Engineer: The target is a bacterial DUF2489 domain-containing protein: MKMRHKEYIEKQRKRAANVAIGMLDGSIHYLEGAIELSSLRFEVGLPEDDKDFLAFTGVASEVDHLPIGAPRQYWSQEALYRHEPEIQQSIRWAKKISLSECKSIVARFNA

The starting minibinder is: QELTDEEAREAIRRLAEEGPPEFREALDAIYGAPNGEEAVLRFWYNFGTLKRAIPDRRVRRAVRRYLYEEAQAQ

Predicted structure:
């Protein structure tokens, strides 16, 4: 049990690092990545108040009204088009307040 | 468009004086931190309180950005 749990945590940490790398180099949509990092918060074997993952929980909460990721499939093309300017503004805002934490996740778990 | 730093500072002054008391409490927590690392942690702890205190998304985002940068610089 402990060996399987530790292996699972290491797997989730590598996933977090890969997501954060993709957010930094543009291969992953920044807000989709933020939502995924938020979902990983409880799976990386850190205190619940780790500031790097708290940051992405905060970003995810701020953009929870926007069609990001899988939910886009339930939106009309017109609605997606109308919301795209707000999505782009939200990406710029999110980077201003979380890019440091994104880089920190890479530094902590990219090995 | 985003508010300037001057507009964000003015919004903060107005909210601290006239807004809900939890906003002032969040400010006091963040600015009272002993260093930038603790200030940033307190910023993220109060992120939800800032949302409740500032319902206007444009103002909220500018205030949150400004406070985050202030916290980092402590």
């Amino acid at each position: 049990m402990k060996m399987r749990h530790k292996e699972y945590i290491e797997k989730q940490r590598k996933r977090a690092a890969n997501v954060a790398i993709g957010m930094l180099d543009g291969s992953i949509h920044y807000l989709e990545g933020a939502i995924e990092l938020s979902s990983l918060r409880f799976e990386v074997g850190l205190p619940e108040d780790d500031k790097d993952f708290l940051a992405f929980t905060g970003v995810a909460s701020e953009v929870d009204h926007l069609p990001i990721g899988a939910p886009r499939q339930y939106w009309s093309q017109e609605a997606l088009y109308r919301h795209e300017p707000e999505i782009q503004q939200s990406i710029r805002w999110a980077k201003k307040i979380s890019l440091s934490e994104c880089k920190s996740i890479v530094a902590r778990f990219n090995a | 468009q985003e508010l300037t730093d001057e507009e964000a500072r003015e919004a903060i002054r107005r909210l601290a004086e006239e807004g809900p008391p939890e906003f002032r409490e969040a400010l006091d927590a963040i600015y009272g931190a002993p260093n930038g690392e603790e200030a940033v942690l307190r910023f993220w702890y109060n992120f939800g309180t800032l949302k409740r205190a500032i319902p206007d998304r444009r103002v909220r985002r500018a205030v949150r950005r400004y406070l985050y940068e202030e916290a980092q610089a402590q």

Analyst: All structures and outcomes here are computed predictions about the binding interface, not measurements.

Engineer: Binder K51, in helix 3, hydrogen-bonds to the backbone of target S61. Is the K51R variant going to bind worse?

Analyst: No, it is predicted to bind about equally. Arginine makes the same bond, so either long, basic side chain seems to serve. The starting design remains the current lead.

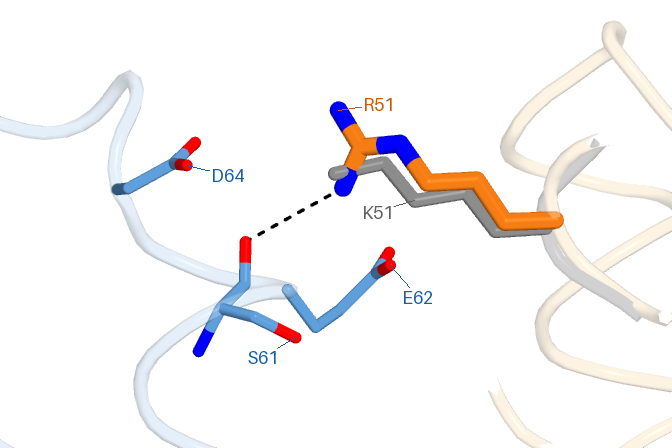
K51R near target S61, E62 and D64, with the old side chain gray, the new one orange and target residues blue. Only one of the repeated predictions is pictured each time, with dashes for its possible hydrogen bonds; the text follows the consensus of the predictions, so the two can differ.

Engineer: Binder W44, in helix 3, rests against target L54, A55, G58 and I97. Which way does W44I shift affinity?

Analyst: Downward, by prediction. The variant has no reliable pose, but isoleucine is probably too small to cover this broad nonpolar patch.

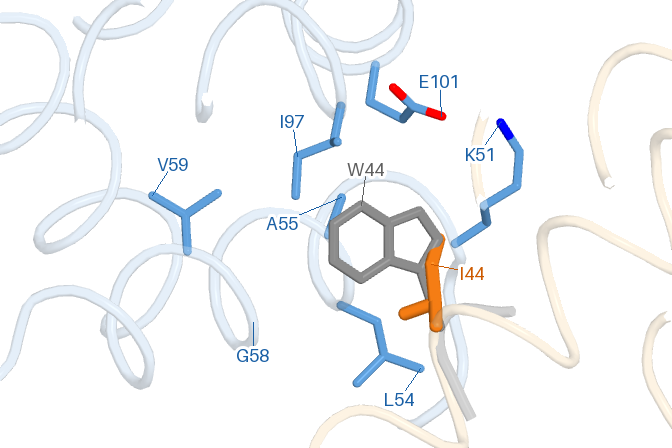
W44I beside target L54, A55, G58 and I97.

Engineer: Binder Y68, in helix 4, lies against target I97 and E101 and hydrogen-bonds to the latter. Does Y68W strengthen binding?

Analyst: No, predicted binding weakens. The new contacts are uncertain, though tryptophan is bulkier and lacks the hydroxyl that likely suits target E101.

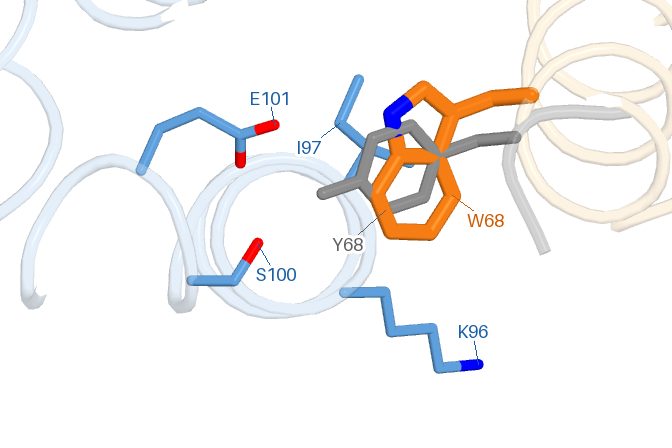
Y68W beside target I97 and E101.

Engineer: Will Y68L, replacing the same tyrosine, bind worse than the current lead?

Analyst: Yes, it is expected to. Leucine cannot be placed with confidence. Both replacements suggest that hydrophobicity alone is insufficient here, so tyrosine stays.

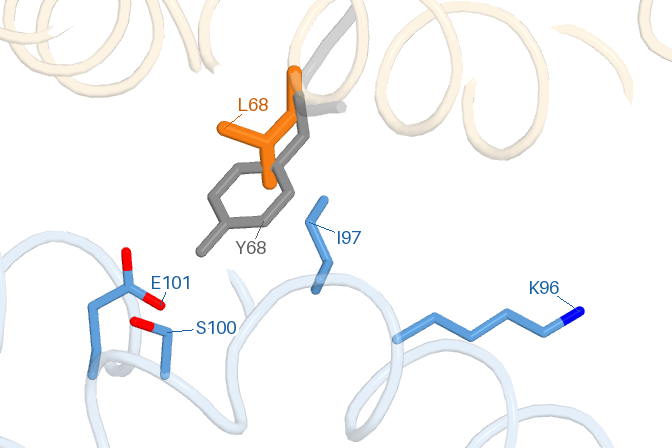
Y68L beside target I97 and E101.

Engineer: Binder R60, in helix 4, forms a salt bridge with target E62. Predict how R60Y shifts affinity.

Analyst: Computed affinity drops. No dependable pose emerges, but a neutral tyrosine cannot keep the charge pairing, which may explain the loss.

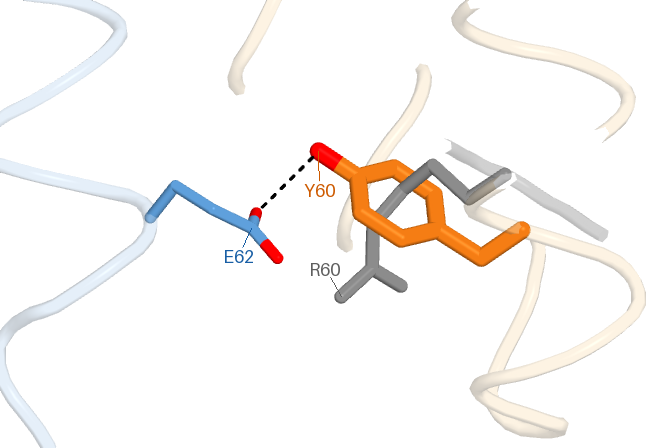
R60Y near target E62.

Engineer: Binder R57, also in helix 4, makes salt bridges to target E62 and E86, hydrogen-bonds to the E62 backbone and leans on H65. Does R57N strengthen binding?

Analyst: No, modelled binding gets weaker. Asparagine is shorter and uncharged, but its placement is unresolved and the cause stays open.

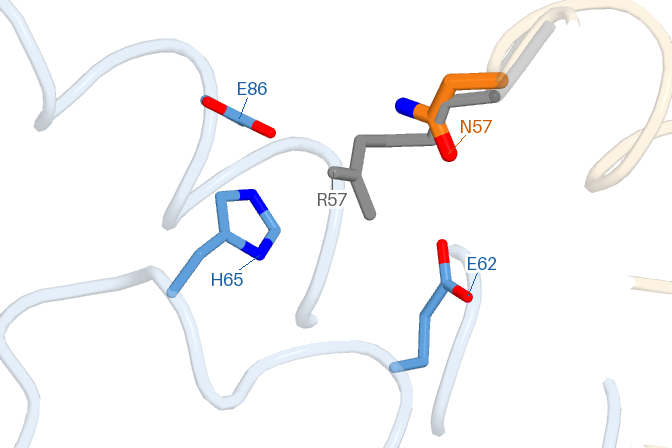
R57N with target E62, H65 and E86.

Engineer: Binder L41, in helix 3, touches the target's K51. Is L41K going to bind worse?

Analyst: No, about equally in the prediction. Lysine keeps that contact, presumably through its hydrocarbon stem, while binder R57 loses its bridge to target E86. The current lead keeps leucine.

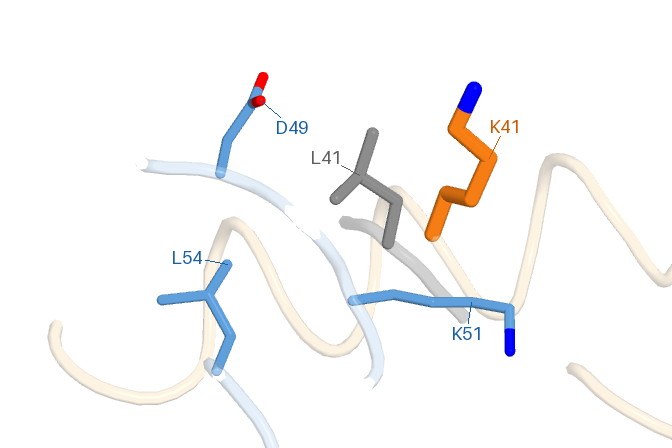
L41K near target D49, K51 and L54.

Engineer: Back to binder W44, on the patch around target L54 and I97. Which way does W44S move affinity?

Analyst: Sharply downward, by prediction, with no trustworthy pose. Small, polar serine likely gives up even the partial nonpolar cover that isoleucine could offer.

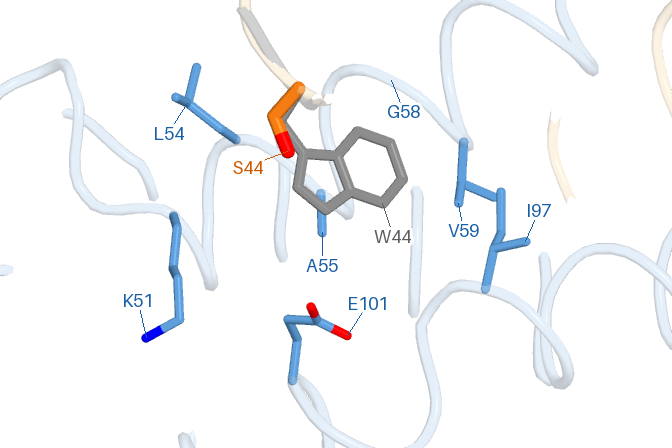
W44S, laid onto the earlier design's pose, with target L54, A55, G58 and I97.

Engineer: Does R57P, replacing the binder arginine that reaches target E62, H65 and E86, strengthen binding?

Analyst: No, predicted binding stays about the same, although proline only grazes target E62. The arginine's bridges therefore look dispensable, and the contacts don't explain why asparagine fares worse. The current lead is unchanged.

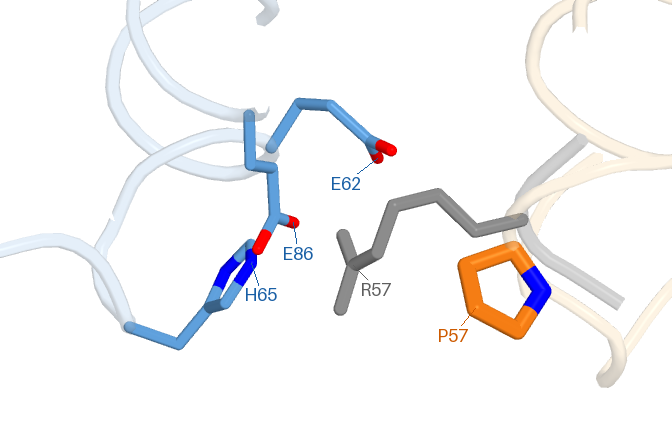
R57P with target E62, H65 and E86.

Engineer: Binder R61, in helix 4, nestles against target E62, S90 and W93, with a salt bridge to E62, a hydrogen bond to S90 and a backbone hydrogen bond to W93. Will R61E bind worse?

Analyst: Yes, that is the prediction. Its geometry is uncertain, but a negative charge beside target E62 probably turns attraction into repulsion.

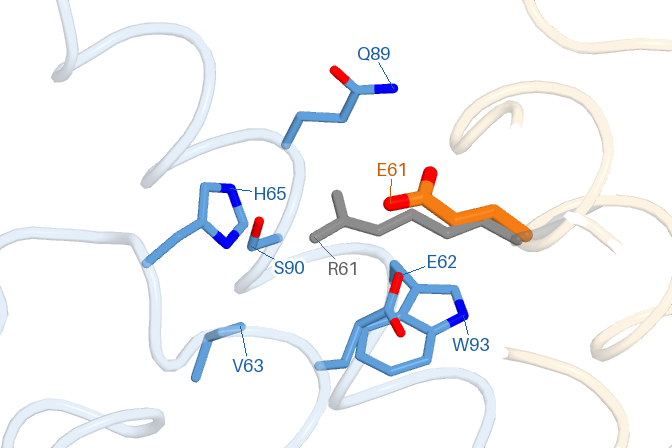
R61E among target E62, S90 and W93.

Engineer: Binder Y45, in helix 3, sits against target D49. In which direction does Y45Q shift affinity?

Analyst: Upward; predicted affinity rises, and this variant becomes the current lead. Glutamine only brushes target D49 and L54, so the contacts offer no clear explanation. A flexible polar group may suit the acidic loop residue better than a ring does.

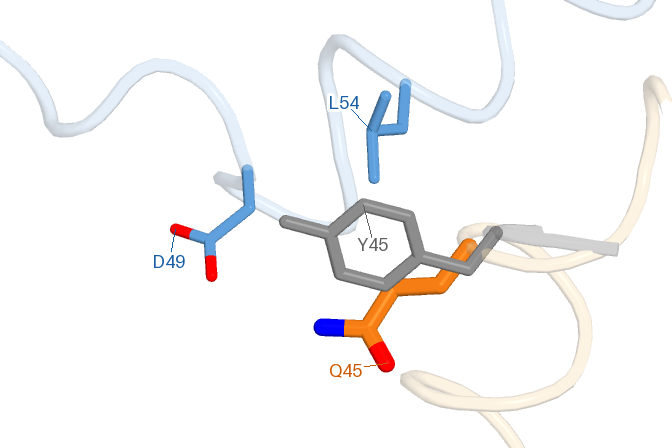
Y45Q near target D49 and L54.

Engineer: With Q45 in place, binder R65 in helix 4 contacts target K96 and I97. Does R65L strengthen binding?

Analyst: Yes, predicted binding strengthens greatly, and the replacement joins the current lead. Leucine lies along target K96, plausibly keeping nonpolar contact while removing repulsion between positive charges. Binder F43 also takes over from F47 in touching target I97.

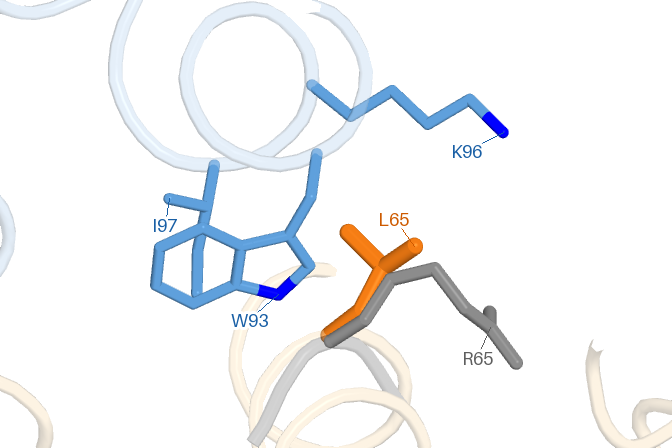
R65L beside target W93, K96 and I97.

Engineer: Binder L65 now rests on target K96. Is L65M going to bind worse?

Analyst: Yes, far worse in the prediction. Methionine touches target K96 and I97, while binder R61 loses its backbone hydrogen bond to target W93. That hardly explains so large a drop, but leucine's branched shape may matter as well as its neutrality.

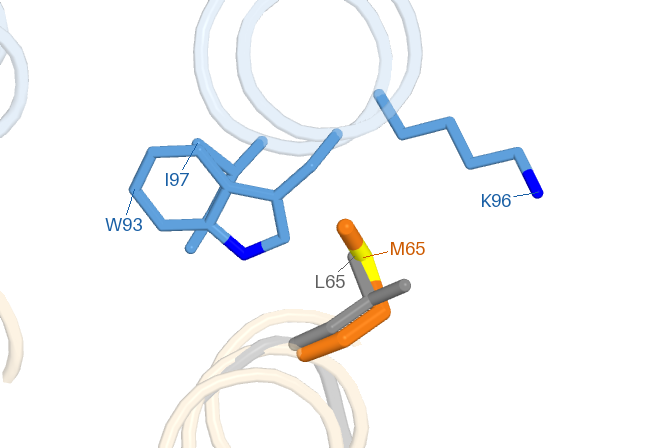
L65M beside target W93, K96 and I97.

Engineer: And where does affinity go with L65P, at that same contact with target K96?

Analyst: Computed affinity falls steeply. Proline touches target W93, K96 and I97, binder E2 reaches target Q89, and binder K51 gains a hydrogen bond to target S61. However, binder F43 leaves target I97, and binder R57 loses its bridge to target E62. Proline lacks a backbone amide hydrogen and may distort this stretch of helix 4. Leucine stays.

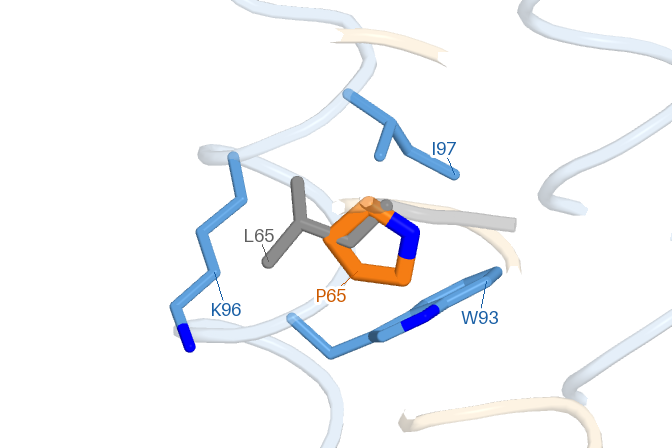
L65P beside target W93, K96 and I97.

Engineer: Binder R64, in helix 4, has a salt bridge to target E62. Does R64L strengthen binding?

Analyst: Yes, by a large predicted margin, making this the current lead. Leucine settles against target W93, while binder K51 gains a bridge to target E62 and hydrogen bonds to the side chain and backbone of target S61. The likely benefit is covering an aromatic surface while the acid stays well supplied with partners.

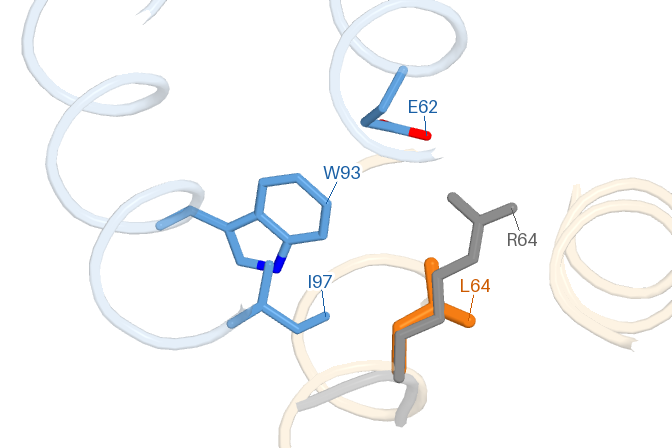
R64L with target E62, W93 and I97.

Engineer: With binder K51 now bonded to target S61 and E62, will K51R bind worse?

Analyst: No, modelled binding is about equal. Arginine keeps the backbone bond and the salt bridge and presses against target E62, but loses the bond to the S61 side chain. The trade appears even, and lysine stays.

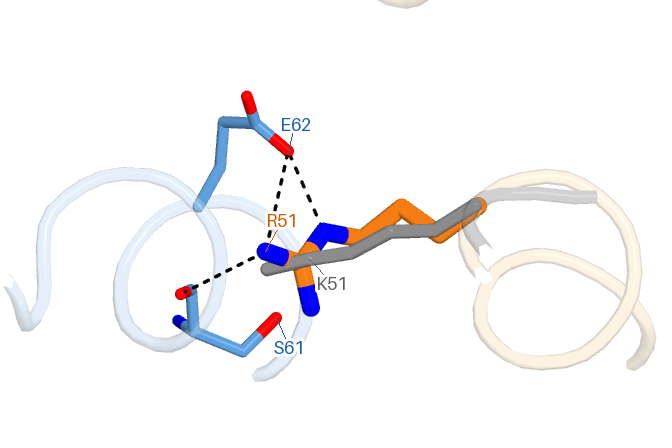
K51R near target S61 and E62.

Engineer: Which design ranks highest overall?

Analyst: The one carrying Y45Q, R64L and R65L, which has a confidently modelled interface and is predicted to bind far better than the start: QELTDEEAREAIRRLAEEGPPEFREALDAIYGAPNGEEAVLRFWQNFGTLKRAIPDRRVRRAVLLYLYEEAQAQ

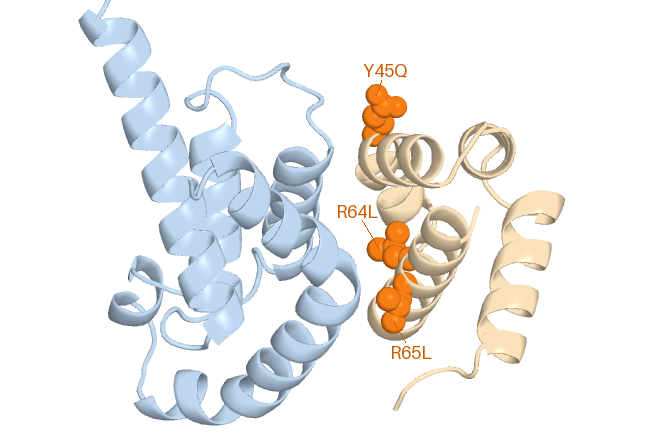
The final complex, with the target pale blue, the binder pale orange and the side chains that differ from the start as orange spheres.

Engineer: What does this target want from a binder?

Analyst: The predictions favor nonpolar cover for its helices. That means binder W44 over target L54, A55 and I97, binder Y68 bonding to target E101, and leucines at binder positions 64 and 65 against target W93, K96 and I97. They also favor positive charge near target E62, from binder R60 and R61 and either lysine or arginine at 51. Glutamine is preferred to tyrosine at binder position 45, while 41 tolerates lysine and 57 tolerates proline.

On the binder, the predictions disfavor smaller side chains at 44, asparagine at 57, tyrosine at 60, charge reversal at 61, and tryptophan or leucine at 68. Arginine ranks well below leucine at both 64 and 65, as do methionine and proline at 65, even though each of them touches the target.